# Mutating an antibody against a DUF6894 domain protein

Our starting design is an antibody Fv, a paired heavy and light variable domain, set against a DUF6894 domain-containing protein from Bradyrhizobium japonicum. Nothing here has been made or assayed, so every structure and binding effect is a prediction.

The target sequence: MPRYFFHVTHKRRELDREGYELPDEHAAWSEATVTAGQILQGLGEKLTPHREWRMEVVDESRNTLYVLRINAEKRT

The starting design: VH: EVQLVESGGGLVQPGGSLRLSCAASGFSSSIRPTHWVRQAPGKGLEWVASILTVGDLKYYADSVKGRFTISADTSKNTAYLQMNSLRAEDTAVYYCARERSVYLLYWGQGTLVTVSS VL: DIQMTQSPSSLSASVGDRVTITCRASQRVLSDEYLAWYQQKPGKAPKLLIYSADKLQSGVPSRFSGSRSGTDFTLTISSLQPEDFATYYCQQSNKVLQYTFGQGTKVEIK

Structure prediction before any mutation:
């Protein structure tokens, strides 16, 4: 079963060295969206405007399969 | 596959303290929540605490809030549960578990904490 | 907070029987499709069986199935095997990173 890694960058890069064995890329994307949602819900007010929150889904060959980016801006 | 090993359980008097450790095999992960779940003798599972280090997030069950502190050292791939002001009702097997998307996928084999005079 | 009530608390069954266990949530919540079922044998840690209410975890036999109707969630074992005598727990997300277990259902040999 292929293994996928879910790297998170907000204020610094958090490498996922463990990864998950998932059947395919579609399962990896589903995992990414749930994990991202959980992290964002838990962060609450700690999510900083003008600083990108990013999750990168990477396979065992180090190919980046998906990138989820969340940006917030204070408008003037 | 991730393997989790709890340690630090034992016999302690009421009002005492213990620190439990949950060592994980393989690489550390700051994006994977770690949980403590306990089971009193002959009883069901009770969620106790959780930590997600990437966001510095810690949560506790009401029954332990103010007495227990969860922490983690990602360089050692280890989570901790500091238990203070222990009571008889805290007697249980304590499991650590690593989450996958709101599910507790990997579990340790547990460490017994007995709070008794 | 969500309370999870399992029914029955225990049951006796024979090998080959169809077994049904119900878990009821005290109220609807967002994302309540993330209900899980765990199996626990004496002296062992729990093991994830069912995730997302009705999906089998890798390596779990197909005789296990999960279903949902409103706030009622059901675990079914279509033909009970000797290794299935255990205690079963449901688990729901109460709030982010905060979980609730049912009280458990013990399945015993008749």
């Amino acid at each position: 079963m292929p293994r996928y890694f879910f790297h998170v960058t907000h204020k610094r890069r958090e490498l996922d060295r463990e990864g998950y064995e998932l059947p395919d890329e579609h399962a990896a994307w589903s995992e990414a969206t749930v994990t991202a949602g959980q992290i964002l819900q838990g962060l609450g007010e700690k999510l900083t405007p003008h600083r990108e929150w990013r999750m990168e889904v990477v396979d065992e060959s180090r190919n980046t399969l998906y990138v989820l980016r969340i940006n917030a801006e204070k408008r003037t | 596959e991730v393997q989790l090993v709890e340690s630090g359980g034992g016999l302690v008097q009421p009002g005492g303290s213990l620190r439990l450790s949950c060592a994980a095999s393989g690489f550390s992960s700051s994006i994977r929540p770690t949980h403590w779940v306990r089971q009193a003798p002959g009883k069901g599972l009770e969620w106790v605490a959780s930590i997600l280090t990437v966001g510095d997030l810690k949560y506790y069950a009401d029954s332990v809030k103010g007495r227990f502190t969860i922490s983690a050292d990602t360089s050692k791939n280890t989570a901790y549960l500091q238990m203070n002001s222990l009571r008889a009702e805290d007697t249980a097997v304590y499991y650590c578990a690593r989450e996958r998307s709101v599910y507790l996928l990997y579990w340790g084999q547990g460490t017994l904490v007995t709070v008794s005079s | 907070d969500i309370q999870m009530t399992q029914s029955p608390s225990s049951l006796s069954a024979s090998v080959g029987d169809r077994v049904t266990i119900t878990c009821r949530a005290s109220q609807r919540v967002l994302s309540d499709e993330y209900l899980a079922w765990y199996q626990q044998k004496p002296g062992k840690a729990p093991k994830l069986l069912i995730y997302s209410a009705d999906k089998l975890q890798s390596g779990v036999p197909s005789r296990f199935s999960g279903s949902r109707s409103g706030t009622d969630f059901t675990l079914t074992i279509s033909s009970l095997q000797p290794e299935d005598f255990a205690t079963y727990y449901c688990q729901q997300s109460n709030k982010v990173l905060q979980y609730t277990f049912g009280q458990g259902t013990k399945v015993e040999i008749k």

Numbering is sequential along each chain. Binder residues are labelled heavy or light, and the best design so far is the incumbent.

The heavy chain makes most of the contact. In CDR-H1, heavy Phe27 rests against the target's loop residue Arg17, heavy Ile31 covers its strand residues Phe6 and Val8, and heavy Arg32 forms a salt bridge with its Asp16. CDR-H2 leans on the target's helical Ile39 and Gly42, while CDR-H3 and CDR-L3 meet at its Gln38.

## Trial 1: aspartate in place of heavy Phe27

This mutation is predicted to be neutral. The ring lay against the target's Arg17, whereas aspartate only skims the region around its Glu18. The pose shifts, and heavy Arg32 loses its salt bridge while heavy Val54 reaches the target's Val8, so gains may offset losses.

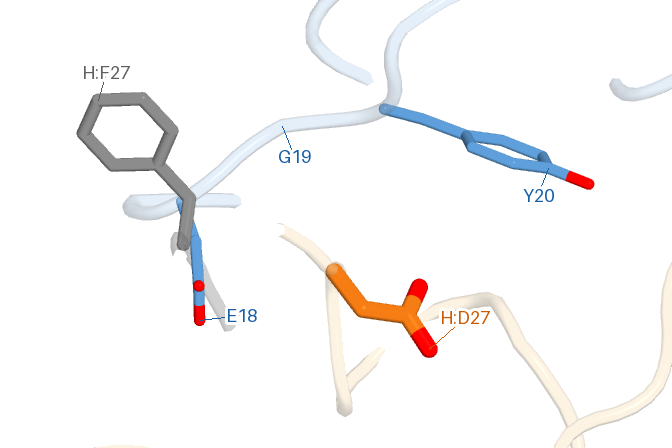
Aspartate in place of heavy Phe27 near the target's Glu18, Gly19 and Tyr20, with the old binder overlaid on the new pose; old side chains are gray, new ones orange and target residues blue. The close-ups each come from a single predicted structure, whose polar contacts are dashed; the text goes by what most predictions agree on, which may be fewer bonds.

## Trial 2: glycine in place of heavy Ser28 and heavy Arg32, phenylalanine in place of heavy Leu52

Together these are predicted to be strongly deleterious, and the variant cannot be placed reliably. Heavy Ser28 grazed the target's Arg17, heavy Arg32 held its Asp16 and Tyr20, and heavy Leu52 met its Ile39. The glycines might loosen CDR-H1, or the ring might crowd the helix; we cannot separate these possibilities.

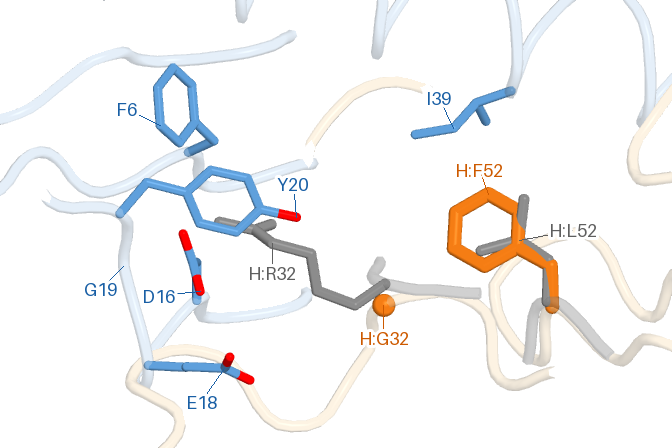
Glycine in place of heavy Arg32 and phenylalanine in place of heavy Leu52, overlaid on the earlier pose near the target's Asp16, Tyr20 and Ile39.

## Trial 3: histidine in place of heavy Arg32

Predicted binding stays about level. Histidine gives up the salt bridge to the target's Asp16, but keeps contact with its Tyr20 and hydrogen-bonds to its Glu31. As the pose shifts, heavy Ser29 takes over at the target's Asp16, suggesting that the salt bridge is replaceable.

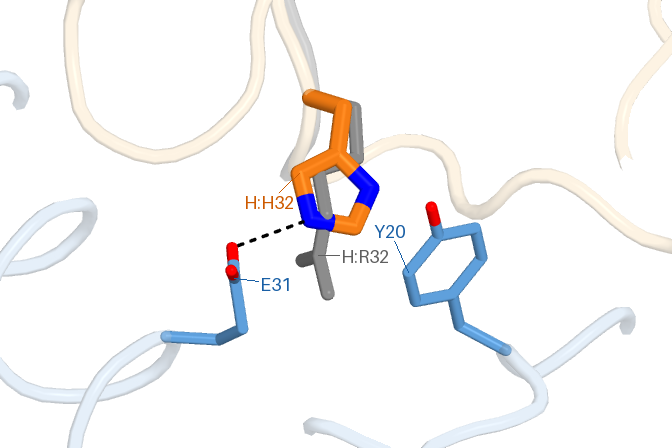
Histidine in place of heavy Arg32 by the target's Tyr20 and Glu31, with the old binder overlaid on the new pose.

## Trial 4: histidine in place of heavy Phe27

The predicted effect is neutral. Histidine lies against the target's Arg17 as phenylalanine did, one flat ring standing in for another.

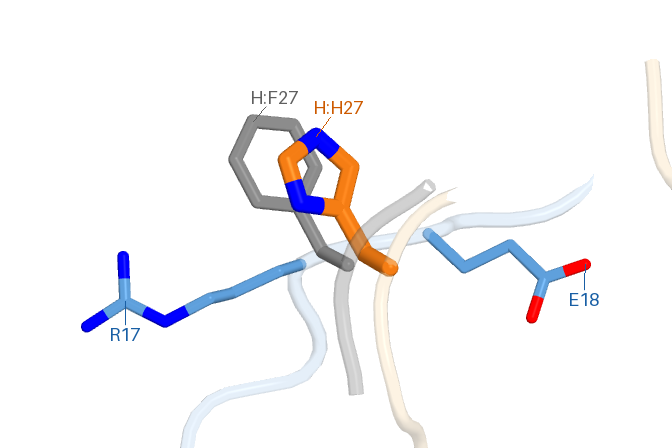
Histidine in place of heavy Phe27 beside the target's Arg17 and Glu18.

## Trial 5: alanine in place of heavy Phe27

Removing the ring leaves predicted binding essentially unchanged. Alanine lets go of the target's Arg17 and merely brushes its Glu18, and heavy Glu99 loses a backbone hydrogen bond to the target's Tyr20. With aspartate, histidine and alanine all tolerated, the ring seems to contribute little.

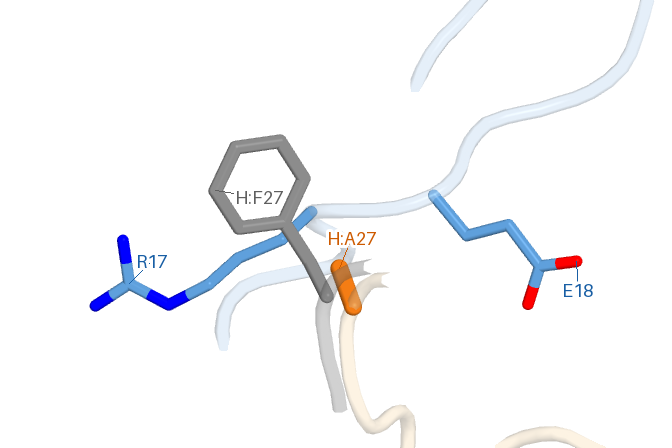
Alanine in place of heavy Phe27, with the target's Arg17 and Glu18.

## Trial 6: proline in place of heavy Val54

This variant is predicted to bind more weakly. Valine sat against the target's Glu14 and Ile39; with proline, no dependable pose emerges. Proline restricts the backbone and lacks an amide hydrogen, so it may distort CDR-H2 as well as removing valine's packing.

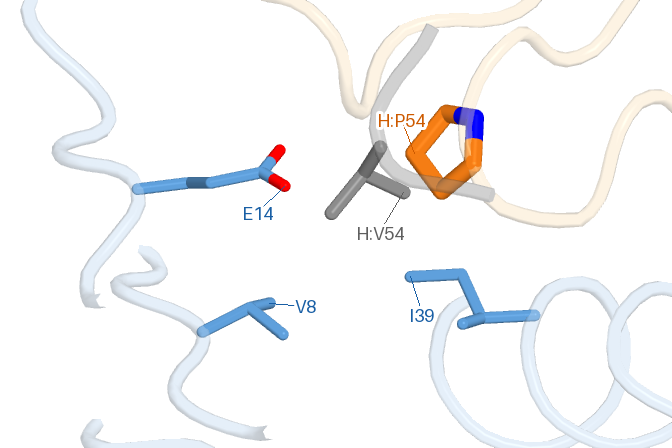
Proline in place of heavy Val54, with the target's Val8, Glu14 and Ile39.

## Trial 7: tyrosine in place of light Lys95

The mutation is predicted to be beneficial, and gives us a new incumbent. Lysine had no stable target contact, and tyrosine only grazes the target's Gln41. The pose shifts, however: heavy Ile31 and heavy Arg32 hydrogen-bond to the target's Thr35, and the arginine pairs with its Glu31, while some loop contacts fall away. The benefit may come from this reseating more than from the ring's own contact.

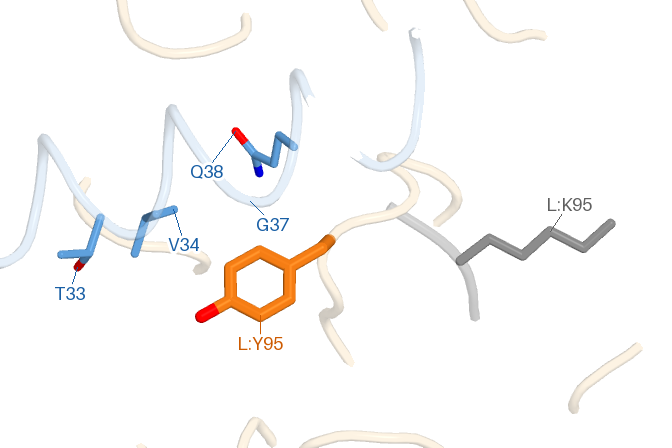
Tyrosine in place of light Lys95 near the target's Val34, Gly37 and Gln38, with the old binder overlaid on the new pose.

## Trial 8: alanine in place of heavy Val54

With alanine, the design is predicted to bind more weakly. In the incumbent, valine spans the target's Val8 and Ile39; a methyl group hardly reaches its Ile39 and Leu43. The hydrogen bonds to the target's Thr35 also go. Taken with proline, this suggests that the position needs both nonpolar bulk and an ordinary backbone.

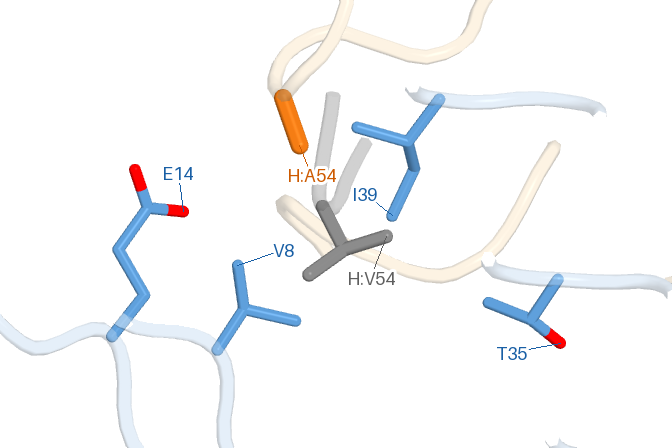
Alanine in place of heavy Val54 among the target's Val8, Glu14, Thr35 and Ile39.

## Trial 9: threonine in place of light Val96

Tighter binding is predicted, and this becomes the incumbent. Both side chains lie against the target's Gln41, so the local contact does not explain the gain, although a hydroxyl may suit that polar neighbour. Elsewhere, heavy Gly26, Leu52 and Tyr106 gain contacts with the target's Glu18, Ile39 and Tyr20 respectively, while heavy Ser101 releases its Glu31.

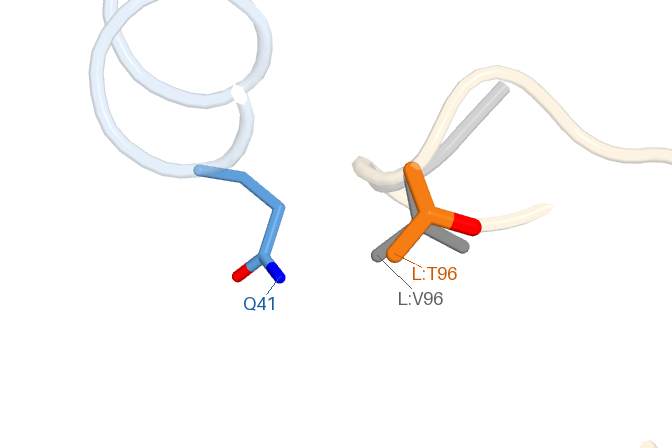
Threonine in place of light Val96 against the target's Gln41.

## Trial 10: phenylalanine in place of light Tyr34

Dropping the hydroxyl is predicted to be neutral. Neither ring holds a lasting target contact in this pose, which probably explains the indifference. The incumbent stays.

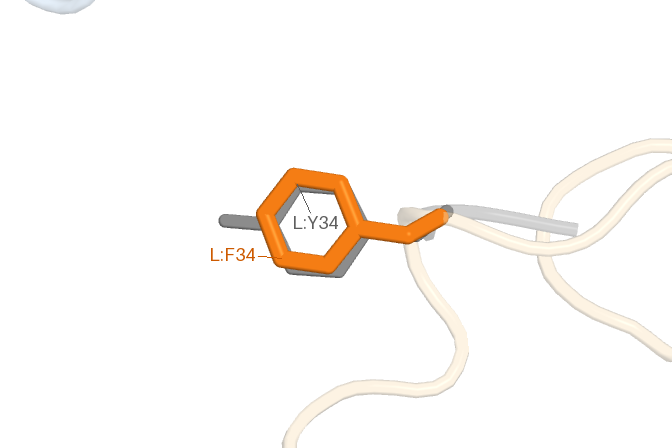
Phenylalanine in place of light Tyr34, with no target residue near enough to draw.

## Trial 11: threonine in place of heavy Tyr59

This design is predicted to bind much more weakly. Tyrosine only brushed the target's Gly42, and threonine loses even that, which hardly accounts for so large a drop. Heavy Val54 also leaves the target's Val8, and CDR-H1 loses contacts with its Glu18 and Tyr20. Perhaps a larger residue here supports the binder's seating.

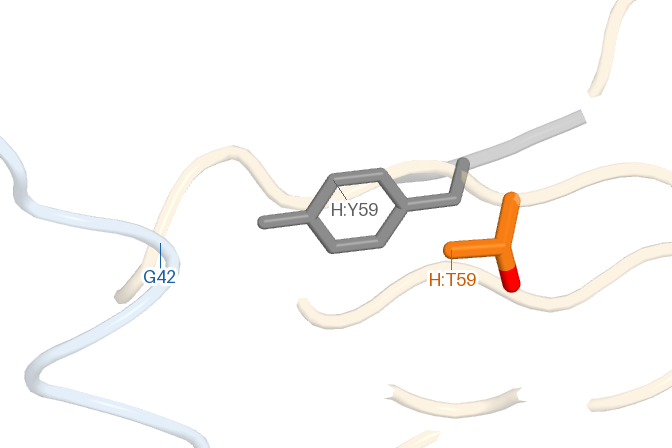
Threonine in place of heavy Tyr59 near the target's Gly42.

## Trial 12: phenylalanine in place of heavy Gly55, glutamine in place of heavy Glu99, arginine in place of light Glu33

The combination is predicted to bind more tightly, and all three mutations enter the incumbent. Heavy Gly55 scarcely reached the target's Ile39; phenylalanine nestles among its Val8, His10, Ile39, Leu43 and Trp53, a largely hydrophobic pocket between strands and helix. Heavy Gln99 keeps the hydrogen bond to the target's Gln38 without a negative charge, though the backbone bond to its Tyr20 goes.

Light Glu33 had no regular partner. Arginine forms a salt bridge with the target's Glu31, hydrogen-bonds to its Ser30 and lies along its Val34. Filling a pocket and complementing an acidic surface are both plausible gains, but the pose also shifts, and we cannot apportion the credit.

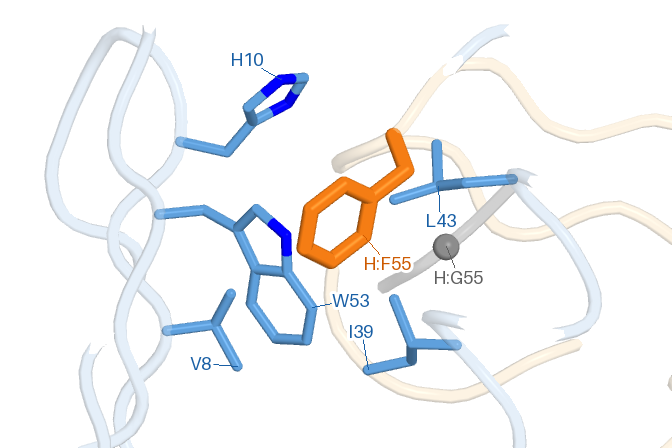
Phenylalanine in place of heavy Gly55 among the target's Val8, His10, Ile39, Leu43 and Trp53.

## Trial 13: alanine in place of light Leu97

Shortening this side chain is predicted to be deleterious. Leucine pressed against the target's Gln38, which alanine scarcely reaches, and light Tyr99 loses its hydrogen bond to the same residue. Leucine may hold that glutamine in position for its polar partners.

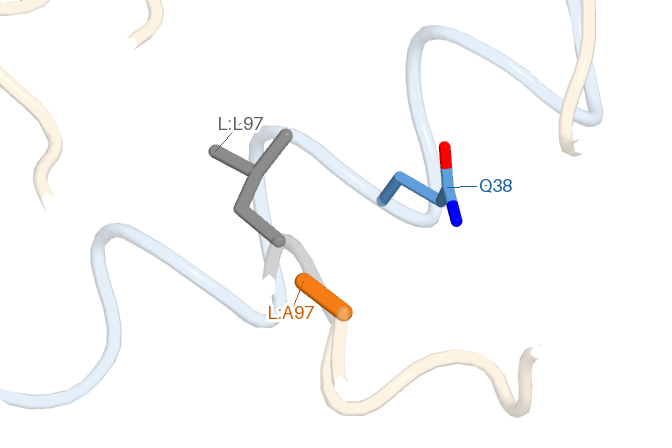
Alanine in place of light Leu97 beside the target's Gln38.

## Trial 14: tyrosine in place of heavy Phe27, tryptophan in place of heavy Tyr59, glutamate in place of light Tyr99

Weaker binding is predicted for this set. Heavy Tyr27 preserves the contacts with the target's Arg17 and Glu18. Heavy Trp59 still covers the target's Gly42, but lacks the backbone hydrogen bond that tyrosine makes in the incumbent. Light Glu99 abandons the hydrogen bond to the target's Gln38. The lost bonds are plausible causes, though neither is isolated.

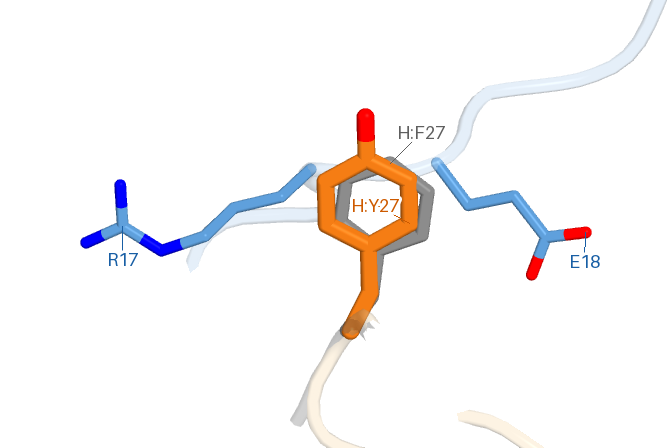
Tyrosine in place of heavy Phe27 against the target's Arg17 and Glu18.

## Trial 15: tryptophan in place of light Arg33

This mutation is predicted to be deleterious. Tryptophan still covers the target's Val34, but loses the salt bridge to its Glu31 and the hydrogen bond to its Ser30. Arginine's charged tip therefore seems to supply something that bulk cannot.

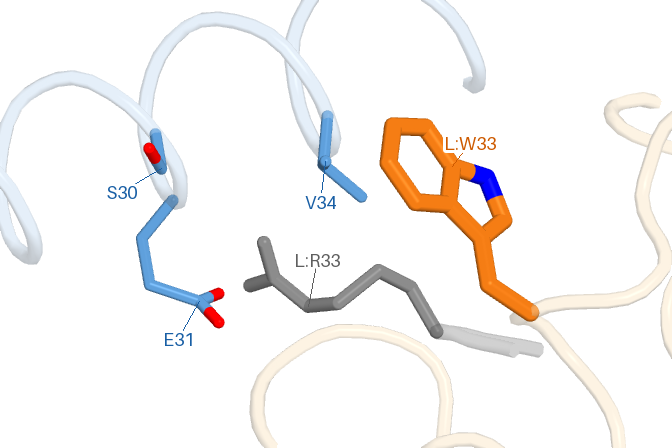
Tryptophan in place of light Arg33 by the target's Ser30, Glu31 and Val34.

## Trial 16: isoleucine in place of light Thr96

The variant is predicted to bind more weakly. Threonine touches the target's Gln41 and, in the incumbent, makes a backbone hydrogen bond to its Gln38. Isoleucine instead presses on the target's Gln38 and Ile39, while light Leu97 and Tyr99 lose their hold on that glutamine. The larger, greasier group probably disturbs its neighbours.

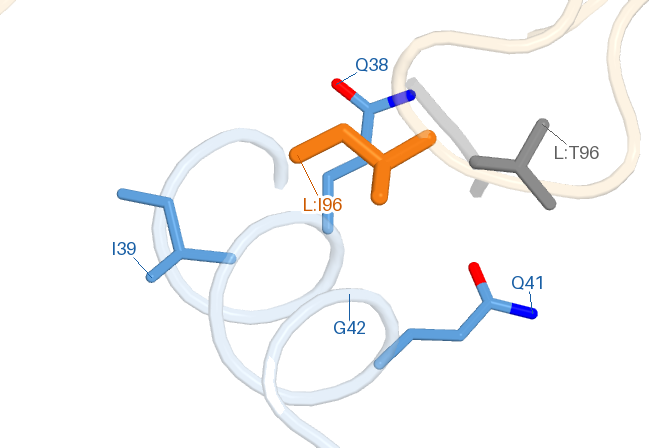
Isoleucine in place of light Thr96 near the target's Gln38, Ile39, Gln41 and Gly42.

## Trial 17: leucine in place of heavy Tyr59, tyrosine in place of heavy Arg100, threonine in place of heavy Ser101

The net effect is predicted to be neutral, so the incumbent stands. Heavy Leu59 loses the target's Gly42. Heavy Tyr100 stays against the target's Tyr20, removes a positive charge near its Arg3 and hydrogen-bonds to the backbone of its Glu21. Heavy Thr101 also keeps the target's Tyr20, but trades a hydrogen bond to its Glu31 for simple contact. Gains may cancel losses, or leucine may be an adequate substitute.

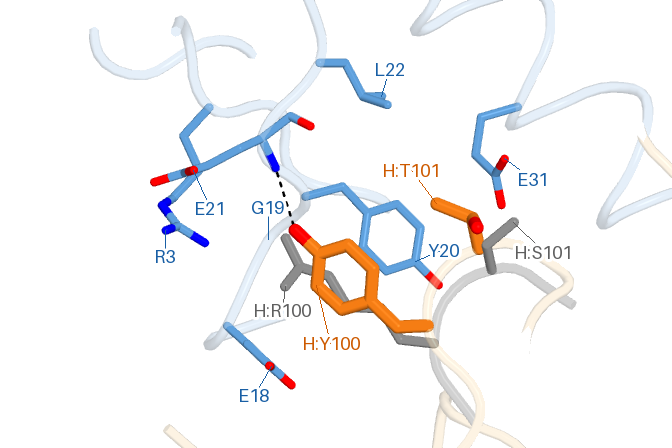
Tyrosine in place of heavy Arg100 and threonine in place of heavy Ser101 near the target's Arg3, Tyr20, Glu21 and Glu31.

## Trial 18: threonine in place of heavy Arg100, valine in place of light Thr96, isoleucine in place of light Tyr99

These mutations are predicted to be deleterious as a group. Heavy Thr100 keeps contact with the target's Tyr20 and removes the like charge near its Arg3. But light Val96 and Ile99 lack their predecessors' hydrogen bonds to the target's Gln38, and light Leu97 slips off it too. Those losses may outweigh any electrostatic relief.

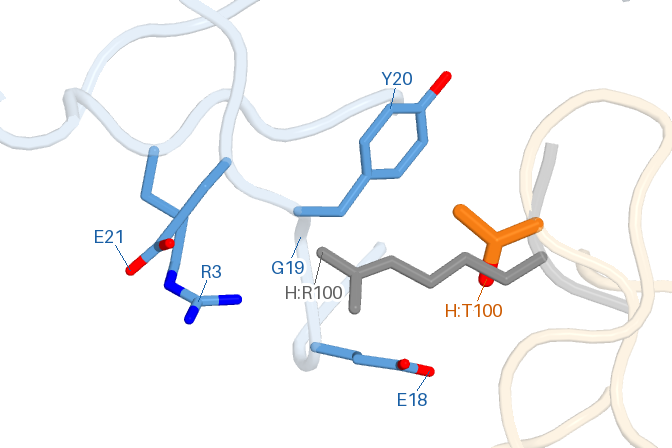
Threonine in place of heavy Arg100 near the target's Arg3, Glu18, Tyr20 and Glu21.

## The resulting design

The best design is the one from trial 12, carrying heavy Phe55 and Gln99 with light Arg33, Tyr95 and Thr96. It is predicted to bind much more tightly than the start, with moderate confidence in the modelled interface.

Its sequence: VH: EVQLVESGGGLVQPGGSLRLSCAASGFSSSIRPTHWVRQAPGKGLEWVASILTVFDLKYYADSVKGRFTISADTSKNTAYLQMNSLRAEDTAVYYCARQRSVYLLYWGQGTLVTVSS VL: DIQMTQSPSSLSASVGDRVTITCRASQRVLSDRYLAWYQQKPGKAPKLLIYSADKLQSGVPSRFSGSRSGTDFTLTISSLQPEDFATYYCQQSNYTLQYTFGQGTKVEIK

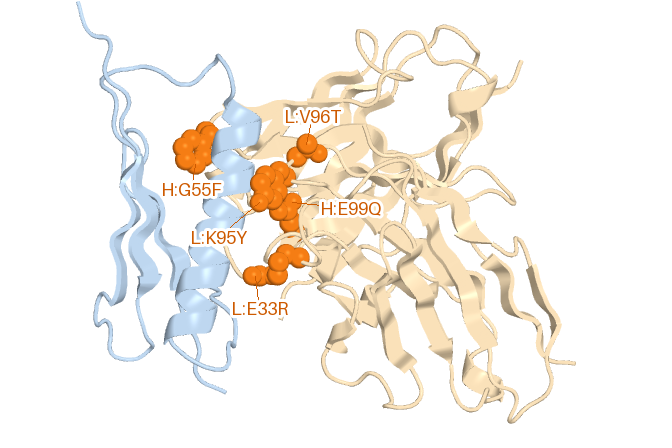
The whole final complex, with the target pale blue, the binder pale orange and side chains that differ from the start as orange spheres.

## What this target wants

The predictions favor nonpolar bulk between the target's strands and helix: valine at heavy 54 against its Val8, and phenylalanine at heavy 55 in the pocket by its Ile39, Leu43 and Trp53, although that ring was never tried alone. They also favor a positive, hydrogen-bonding side chain at light 33, facing the target's Ser30 and Glu31.

Around the target's Gln38 and Gln41, the preferred arrangement is tyrosine at light 95, small polar threonine at light 96 and leucine at light 97, with hydrogen bonds from light Tyr99 and heavy Gln99. Heavy 27 appears permissive, and heavy 32 accepts histidine, at least in the starting design.

The mutations to avoid, on these predictions, are proline or alanine at heavy 54, threonine at heavy 59, tryptophan at light 33, and those that loosen the light chain's grip on the target's Gln38.